The target was bacterial triosephosphate isomerase.

Target sequence: MNKRMIVAANWKMNKNLNEASEFLEKLDFQLSENDNQSSVIIFPPFIGLEILAGKFNSDNFYLGAQNFHYEESGAFTGEVSIPMLENIGIDYAIIGHSERRILFYENNNLINKKIKSCLASSINPILCIGESMEQRDKDLTEHTLKDQLKSGLEEINVSNLDKIIIAYEPIWAIGTGKTATVDQIYTTHQQIEGILRELFNGKSFDLPILYGGSVNDINAREIGMIDNVSGFLIGGASLKIETFCEILDLCNFNK

Starting minibinder sequence: QIDFSPEELDTAKSMMADFLERAREEYADDGEMQENIAELQEMLAEVETNEDMEEVIELYRKYMQ

Structure prediction before any mutation:
Amino acid sequence: MNKRMIVAANWKMNKNLNEASEFLEKLDFQLSENDNQSSVIIFPPFIGLEILAGKFNSDNFYLGAQNFHYEESGAFTGEVSIPMLENIGIDYAIIGHSERRILFYENNNLINKKIKSCLASSINPILCIGESMEQRDKDLTEHTLKDQLKSGLEEINVSNLDKIIIAYEPIWAIGTGKTATVDQIYTTHQQIEGILRELFNGKSFDLPILYGGSVNDINAREIGMIDNVSGFLIGGASLKIETFCEILDLCNFNK
Amino acid sequence: QIDFSPEELDTAKSMMADFLERAREEYADDGEMQENIAELQEMLAEVETNEDMEEVIELYRKYMQ
Repeated sequence: MNKRMIVAANWKMNKNLNEASEFLEKLDFQLSENDNQSSVIIFPPFIGLEILAGKFNSDNFYLGAQNFHYEESGAFTGEVSIPMLENIGIDYAIIGHSERRILFYENNNLINKKIKSCLASSINPILCIGESMEQRDKDLTEHTLKDQLKSGLEEINVSNLDKIIIAYEPIWAIGTGKTATVDQIYTTHQQIEGILRELFNGKSFDLPILYGGSVNDINAREIGMIDNVSGFLIGGASLKIETFCEILDLCNFNK
Repeated sequence: QIDFSPEELDTAKSMMADFLERAREEYADDGEMQENIAELQEMLAEVETNEDMEEVIELYRKYMQ
């Protein structure tokens, strides 16, 4: 199987600048020593992001923002805008992560505004979607994901779809040690592909769909071998360099 | 504050239930936290409005500090 994976690390609210620098120095060394063909994206906290972006520029290595404000500027004390992120060379931003949807009250309208803001810039949005266990138990997974995709991508120009990455993170699998089965991941990623075709009038495109649901060094190879999994959005397992590098090695499917 | 549609509120309730189950497993050996989580689960079952949901989320944040 010749497959170029996207391996993304969502550090959440972890690592100060010194810890981030130490991790990235080790990662940079590993990338230089190995024939890694995966795209590696790290999402550190805002603090120190500009320094990290200026310091680490290995091939296939990227940095992204965990959050931002959709307005370009103004009286939004404490917020960081897309133009600020562009100015320091950030390539990706996470939008609609379940923790922000719930703990920070980000509704569908706000998520759509954030996606539009990214698409008006050089920054590629990673739109997070996912269903709860109750929704899955009631056979509402496809309905839930359709609502999230329809609202998130409302009024999006088809010409911008190649900038978008989808991250499928079933809520019940985030941080629990539980993960979806191979069949569940495959079927759900198929449903996401079908929803996108429906929303954009049958236009075919190779939009990456990442899986994020307690991915670790034990399950990464099996999940990565699933044909319609383009990569991972990794939480806790991404915080230790040894574990993260092992996941990268397991995802190197080129022969 | 919270501006969820009725459908968004239903989704938020089910997502918070998943967050509470994750917390219940994470704090399995912490009896005080188990009582706090049980209280949140009972409150969540009674949520009917955005204001009800905001109360649950704010208490969740307080307990998870």

All structures and binding effects described here came from computation, and none was measured.

## Mutant 1: positions 8 and 22

Changing the binder's E to R at position 8 and R to I at position 22 was worth a look, because it greatly impaired predicted binding. In the starting design, the first baseline, these residues anchored opposite ends of helix 1. E8 hydrogen-bonded to the target's N108, including its backbone, while R22 bonded to the backbone of target I174 and lay against G175 and T176. The mutant had no reliable modelled pose. Reversing one charge and removing another may have undone both anchors, but the two effects could not be separated.

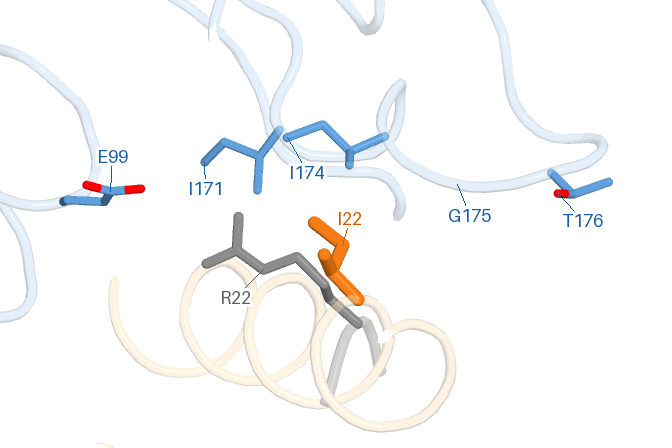
R to I at binder position 22 near target E99, I171 and I174 to T176, with the old side chain gray, the new one orange and target residues blue. In every panel, a dashed line is a polar contact in that particular model; the text follows the consensus of the predictions, so the two can differ.

## Mutant 2: position 53

For this binder, M to F at position 53 helped predicted binding greatly. The methionine, in helix 3, had made no lasting contact with the target. The phenylalanine rested against Y105 in a target loop, and the binder's M16 gained a contact with target I102. A rigid aromatic ring probably offered the tyrosine a better surface than a flexible chain had. This mutant became the baseline.

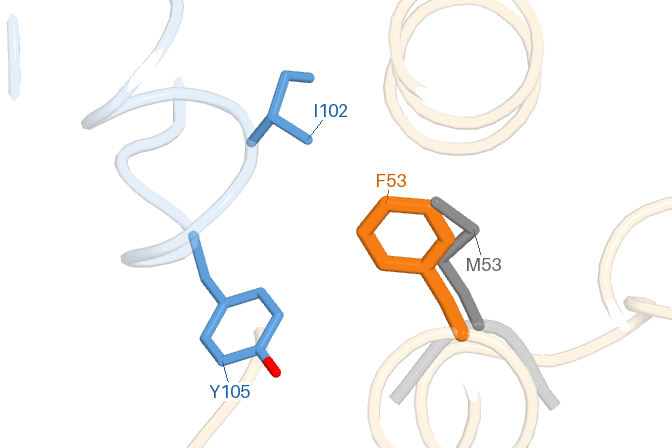
M to F at binder position 53, with target I102 and Y105.

## Mutant 3: positions 4 and 57

Here F to M at position 4 with I to V at position 57 lowered predicted binding sharply. F4, in the binder's N-terminal loop, had lain against target Y105 and N107, whereas methionine found no stable partner. In helix 3, V57 still touched target L103 and Y105, as isoleucine had. The contacts pointed to the missing ring as the likelier cause, without isolating it. The baseline was kept.

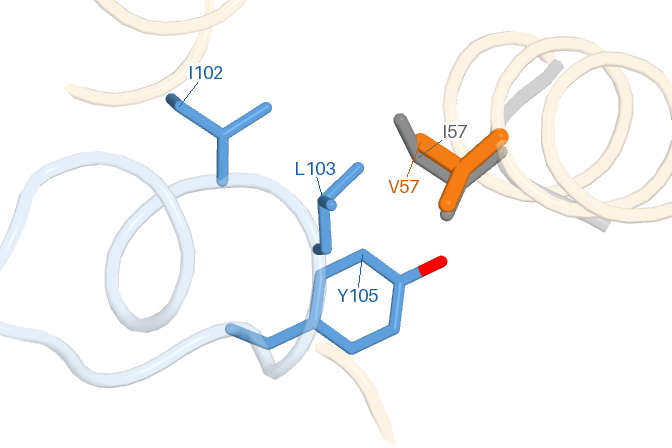
I to V at binder position 57, with target I102, L103 and Y105.

## Mutant 4: positions 11 and 57

T to S at position 11 with I to V at position 57 merited a look, because the pair improved predicted binding. S11, in helix 1, preserved threonine's hydrogen bond to target Q135, and V57 kept its contacts with target L103 and Y105. The binder's E8 also came to touch target N107. These nearly unchanged contacts did little to explain the gain, and neither mutation could be credited alone. Valine was evidently acceptable here, which cast more suspicion on position 4 in mutant 3. Both mutations entered the baseline.

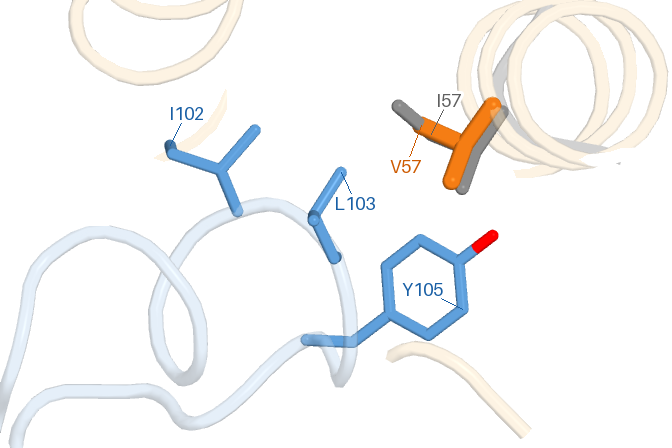
I to V at binder position 57, beside target I102, L103 and Y105.

## Mutant 5: position 4

For this binder, F to Y at position 4 hindered predicted binding. Tyrosine retained the contacts with target Y105 and N107 and added a hydrogen bond to the backbone of target R101. Elsewhere, binder R61 reached target F104, while binder E8 lost touch with N107. The new bond may not have repaid the cost of taking a hydroxyl out of water and fitting it into the interface. Phenylalanine stayed.

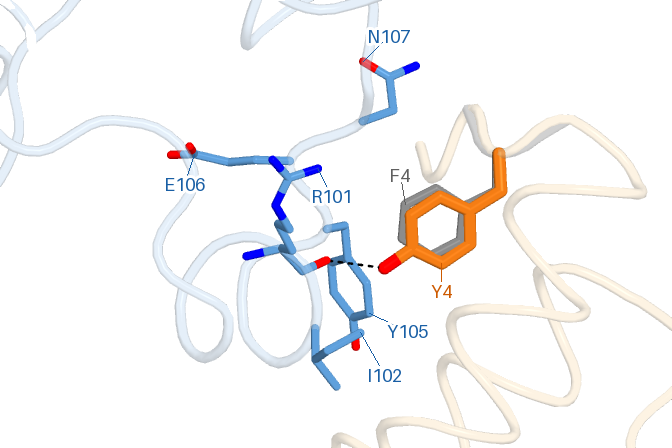
F to Y at binder position 4, with target R101, I102 and Y105 to N107.

## Mutant 6: position 16

Here M to Y at position 16 lowered predicted binding substantially. Methionine, in helix 1, had touched target I102, and tyrosine reached L103 as well. However, binder E8 lost its packing against target N107 and N108, and binder F19 lost target S98. Binder R22 gained a salt bridge to target E99 but also approached the like-charged target K12. Such scattered changes suggested that the bulky ring had shifted the whole helix. The mutation was dropped.

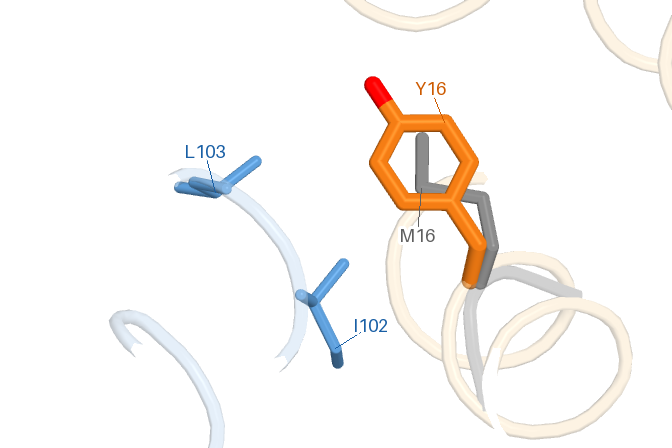
M to Y at binder position 16, with target I102 and L103.

## Mutant 7: positions 4 and 25

F to E at position 4 with E to Y at position 25 deserved a look, because it severely impaired predicted binding. Glutamate at position 4 held neither Y105 nor N107 of the target, and the binder's neighbouring D3 and E8 lost backbone hydrogen bonds to N107 and N108, respectively. In helix 1, Y25 traded a salt bridge with target K178 for contact with T176 and G177. New links from binder E7 to target H143 and from binder R22 to target E99 did not compensate, and R22 again neared K12. The N-terminal end appeared to have loosened, and the baseline stood.

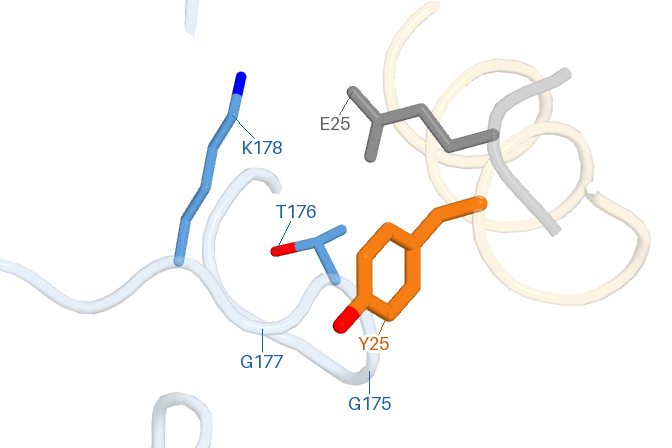
E to Y at binder position 25, with target G175 to K178.

## Mutant 8: positions 18 and 58

For this binder, D to N at position 18 with E to M at position 58 hindered predicted binding. D18, in helix 1, had nestled against target S132, I171 and W172, hydrogen-bonding to the backbones of M133 and W172. Asparagine kept the packing but lost the bond to W172. Position 58, in helix 3, only grazed target Y105 with either residue. Binder E7 gained a bond to target H143, and binder E8 slipped off N107. Position 18 seemed the likelier source of the loss, and neither mutation was kept.

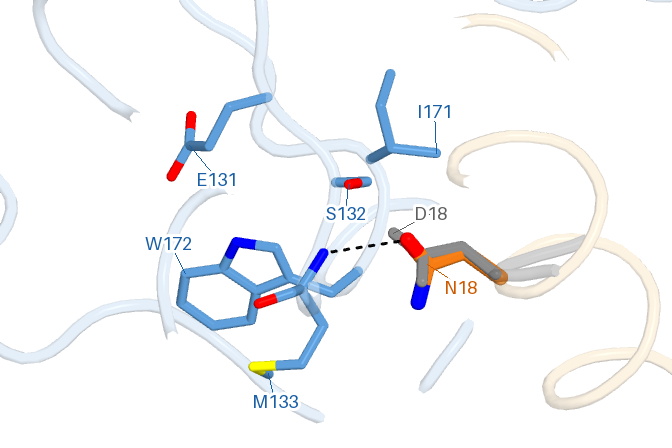
D to N at binder position 18, with target E131 to M133, I171 and W172.

## Mutant 9: position 18

Here D to N at position 18, on its own, lowered predicted binding. The bond to the target's W172 backbone vanished again, as did the contact between binder E8 and target N107. Both oxygens of a carboxylate can accept hydrogen bonds from backbone NH groups, whereas asparagine replaces one with a donor and carries no charge. The site therefore seemed to need aspartate's chemistry as well as its shape, and D18 remained.

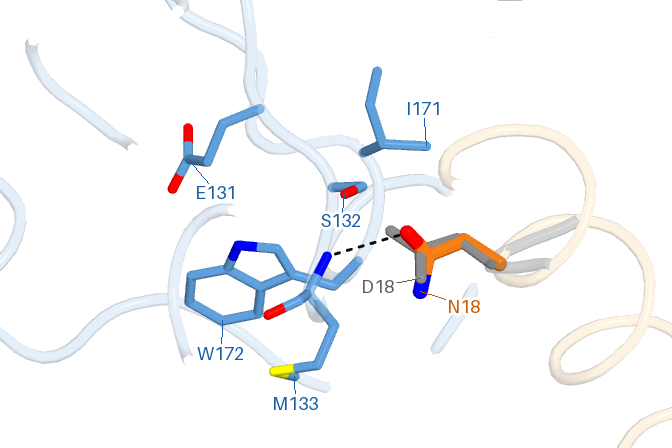
D to N at binder position 18, among target E131, S132, M133, I171 and W172.

## Mutant 10: positions 8 and 18

E to D at position 8 with D to V at position 18 was worth examining, because it greatly impaired predicted binding. The mutant could not be placed on the target with confidence. Valine's side chain could not reproduce the bonds to the target's M133 and W172 backbones, and the shorter acid at position 8 may have fallen short of target N108. Either could have contributed, and the baseline was unchanged.

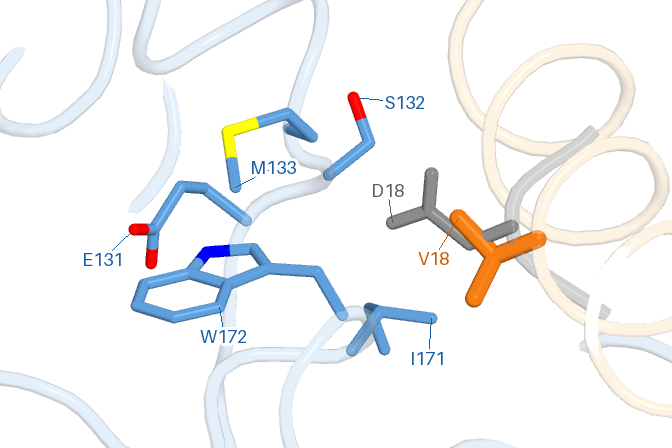
D to V at binder position 18, with target E131 to M133, I171 and W172.

## Mutant 11: position 25

For this binder, E to Y at position 25 was predicted to be roughly binding-neutral. The salt bridge to target K178 gave way to packing against T176 and a hydrogen bond to its backbone, while binder R22 moved near target K12. One modest interaction apparently replaced another. This suggested that the large loss in mutant 7 had come mainly from position 4. The baseline kept E25.

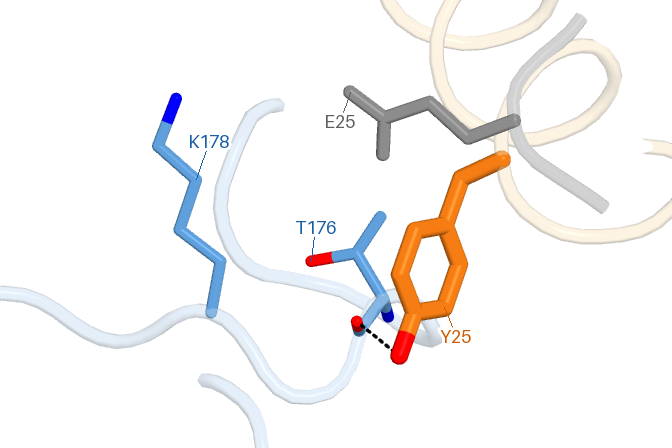
E to Y at binder position 25, with target T176 and K178.

## Mutant 12: positions 14 and 18

Here S to A at position 14 with D to S at position 18 lowered predicted binding steeply. S14, one helical turn from D18, had hydrogen-bonded to target S132 and touched E134. No dependable pose emerged for the mutant. Alanine lacked the hydroxyl, and serine was shorter than aspartate and uncharged, so together they probably dismantled the polar attachment around target S132 and M133. Both were discarded.

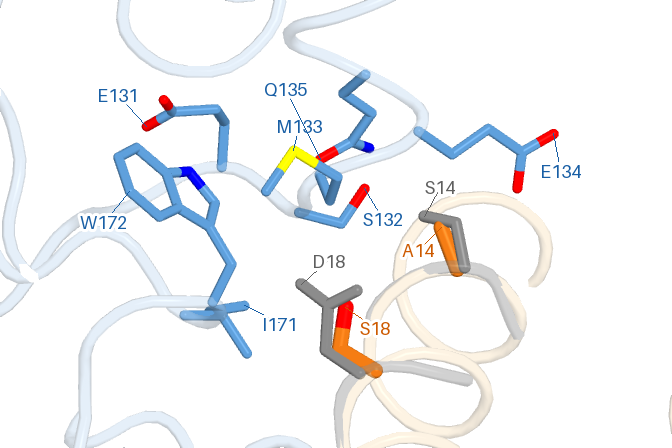
D to S at binder position 18 and S to A at position 14, with target E131 to Q135, I171 and W172.

## Mutant 13: position 53

F to R at position 53 was worth a look, because it greatly impaired predicted binding. The ring that had met target Y105 was gone, and the modelled complex became uncertain. Arginine can stack on tyrosine, but here its charge and flexibility probably suited the hydrophobic surroundings poorly. Phenylalanine, which had now outperformed both methionine and arginine, was retained.

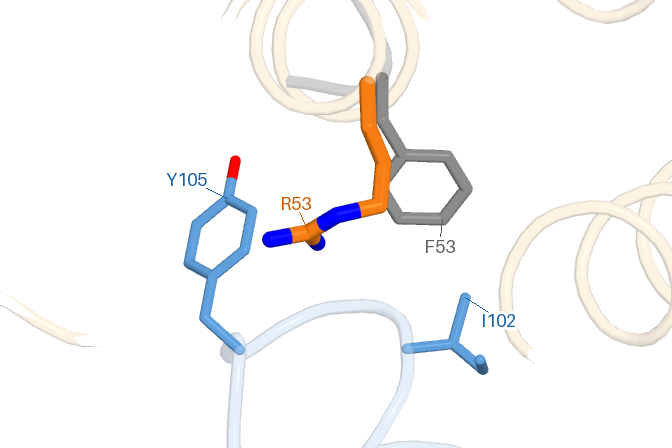
F to R at binder position 53, with target I102 and Y105.

## Mutant 14: position 61

For this binder, R to K at position 61 helped predicted binding. Lysine, in helix 3, kept arginine's hydrogen bond to the backbone of target L103 and also packed against that residue. Binder E58 formed a hydrogen bond to target Y105. The slimmer side chain may have let helix 3 settle more closely. This mutant became the baseline.

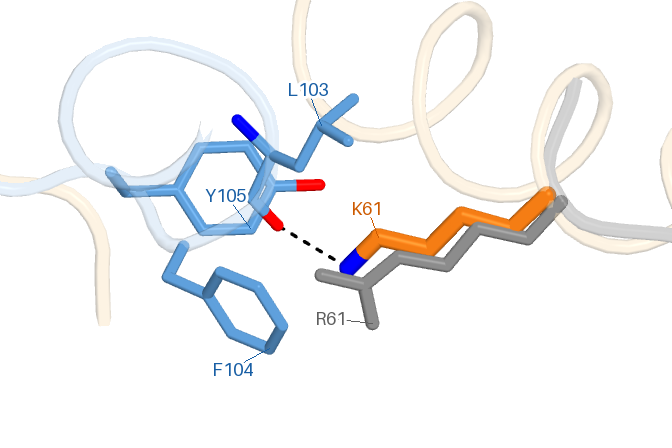
R to K at binder position 61, with target L103, F104 and Y105.

## Mutant 15: positions 57 and 58

Here V to A at position 57 with E to D at position 58 lowered predicted binding. Alanine still touched target Y105 but no longer reached L103, while aspartate preserved the hydrogen bond to Y105. Trimming position 57 this far plausibly left a hydrophobic gap, although the shorter acid may have contributed too. Neither mutation was carried forward.

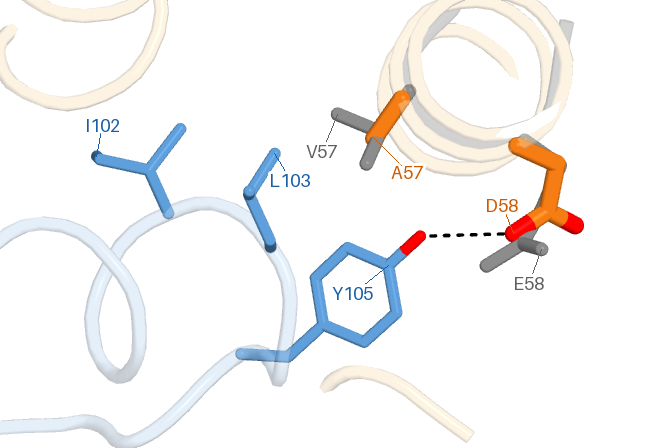
V to A at binder position 57 and E to D at position 58, with target I102, L103 and Y105.

## Mutant 16: position 18

D to M at position 18 merited a look, because it severely impaired predicted binding. Methionine lay against target S132, M133, I171 and W172 but made none of aspartate's backbone hydrogen bonds. Binder F19 also lost target S98, and binder R22 lost G175. Filling the site with a nonpolar chain probably left the target's backbone groups without partners, a greater penalty than asparagine had incurred. D18 stayed.

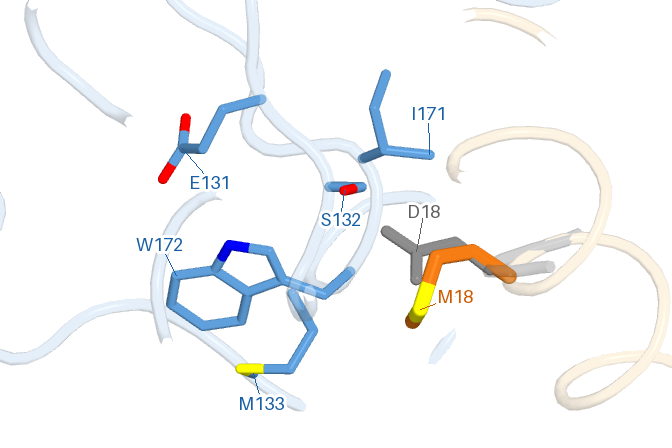
D to M at binder position 18, with target E131 to M133, I171 and W172.

## Mutant 17: position 61

For this binder, K to G at position 61 hindered predicted binding. Both the packing and the hydrogen bond to target L103 disappeared. Binder E58 lost its bond to target Y105, and binder R22 drew near target K12. Besides offering no side chain, glycine may have made the end of helix 3 less stable. The baseline kept lysine.

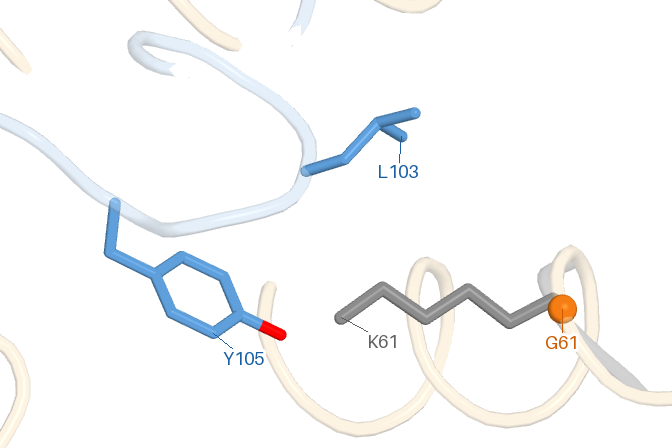
K to G at binder position 61, with target L103 and Y105.

## Mutant 18: position 2

Here I to P at position 2 kept predicted binding about steady. Proline touched target Y105 as isoleucine had, and its constrained backbone was presumably easy to accommodate in a terminal loop. With no clear gain, the baseline remained.

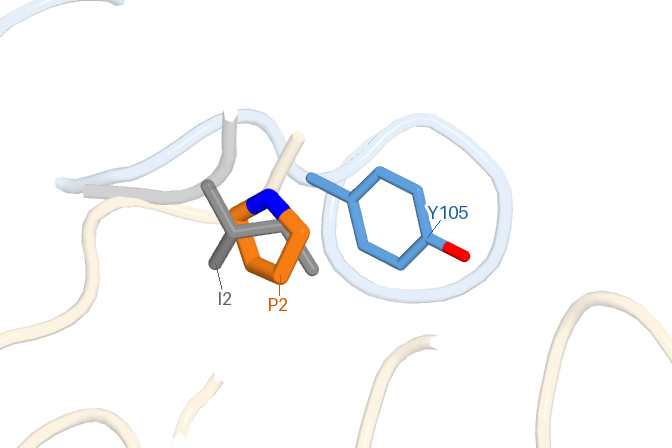
I to P at binder position 2, with target Y105.

## The final design

The best design was mutant 14, which carried T to S at position 11, M to F at position 53, I to V at position 57 and R to K at position 61. Its interface was modelled with confidence, and it was predicted to bind far better than the starting design.

Final sequence: QIDFSPEELDSAKSMMADFLERAREEYADDGEMQENIAELQEMLAEVETNEDFEEVVELYKKYMQ

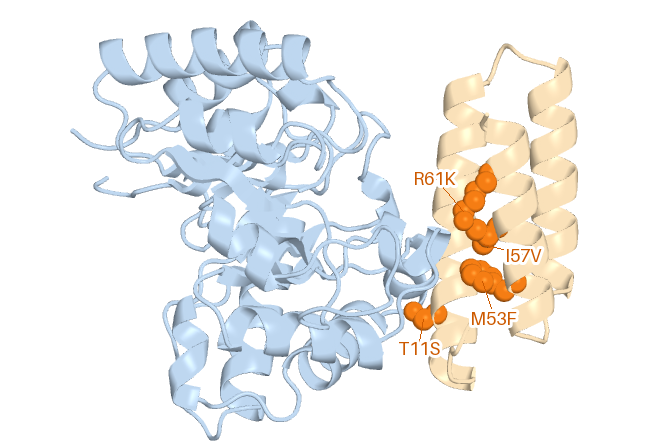
The final complex, with the target pale blue, the binder pale orange and the side chains that differ from the start as orange spheres.

## What the target favored

The predictions favored a hydrophobic embrace of target I102, L103 and Y105. Phenylalanine did best at binder positions 4 and 53, both against Y105, while flexible or charged replacements fared poorly and even tyrosine at position 4 was a setback. Methionine was preferred to tyrosine at position 16, and a branched hydrophobic residue at position 57 kept hold of L103. At position 61, lysine did best, combining packing with a backbone hydrogen bond. Binder M15, F19 and Y60 also lined this patch but were never varied.

The clearest polar preference was for aspartate at binder position 18, bonded to the backbones of target M133 and W172. Every mutant that replaced it was predicted to bind less well. Binder E8, S11, S14 and R22 supplied further hydrogen bonds along helix 1, though each was tested only alongside another mutation. Positions 2 and 25 each tolerated a substitution. Overall, the predictions favored keeping the aromatic rings and the aspartate, and avoiding bulk or extra polar groups that bought a local contact while disturbing the rest of the interface.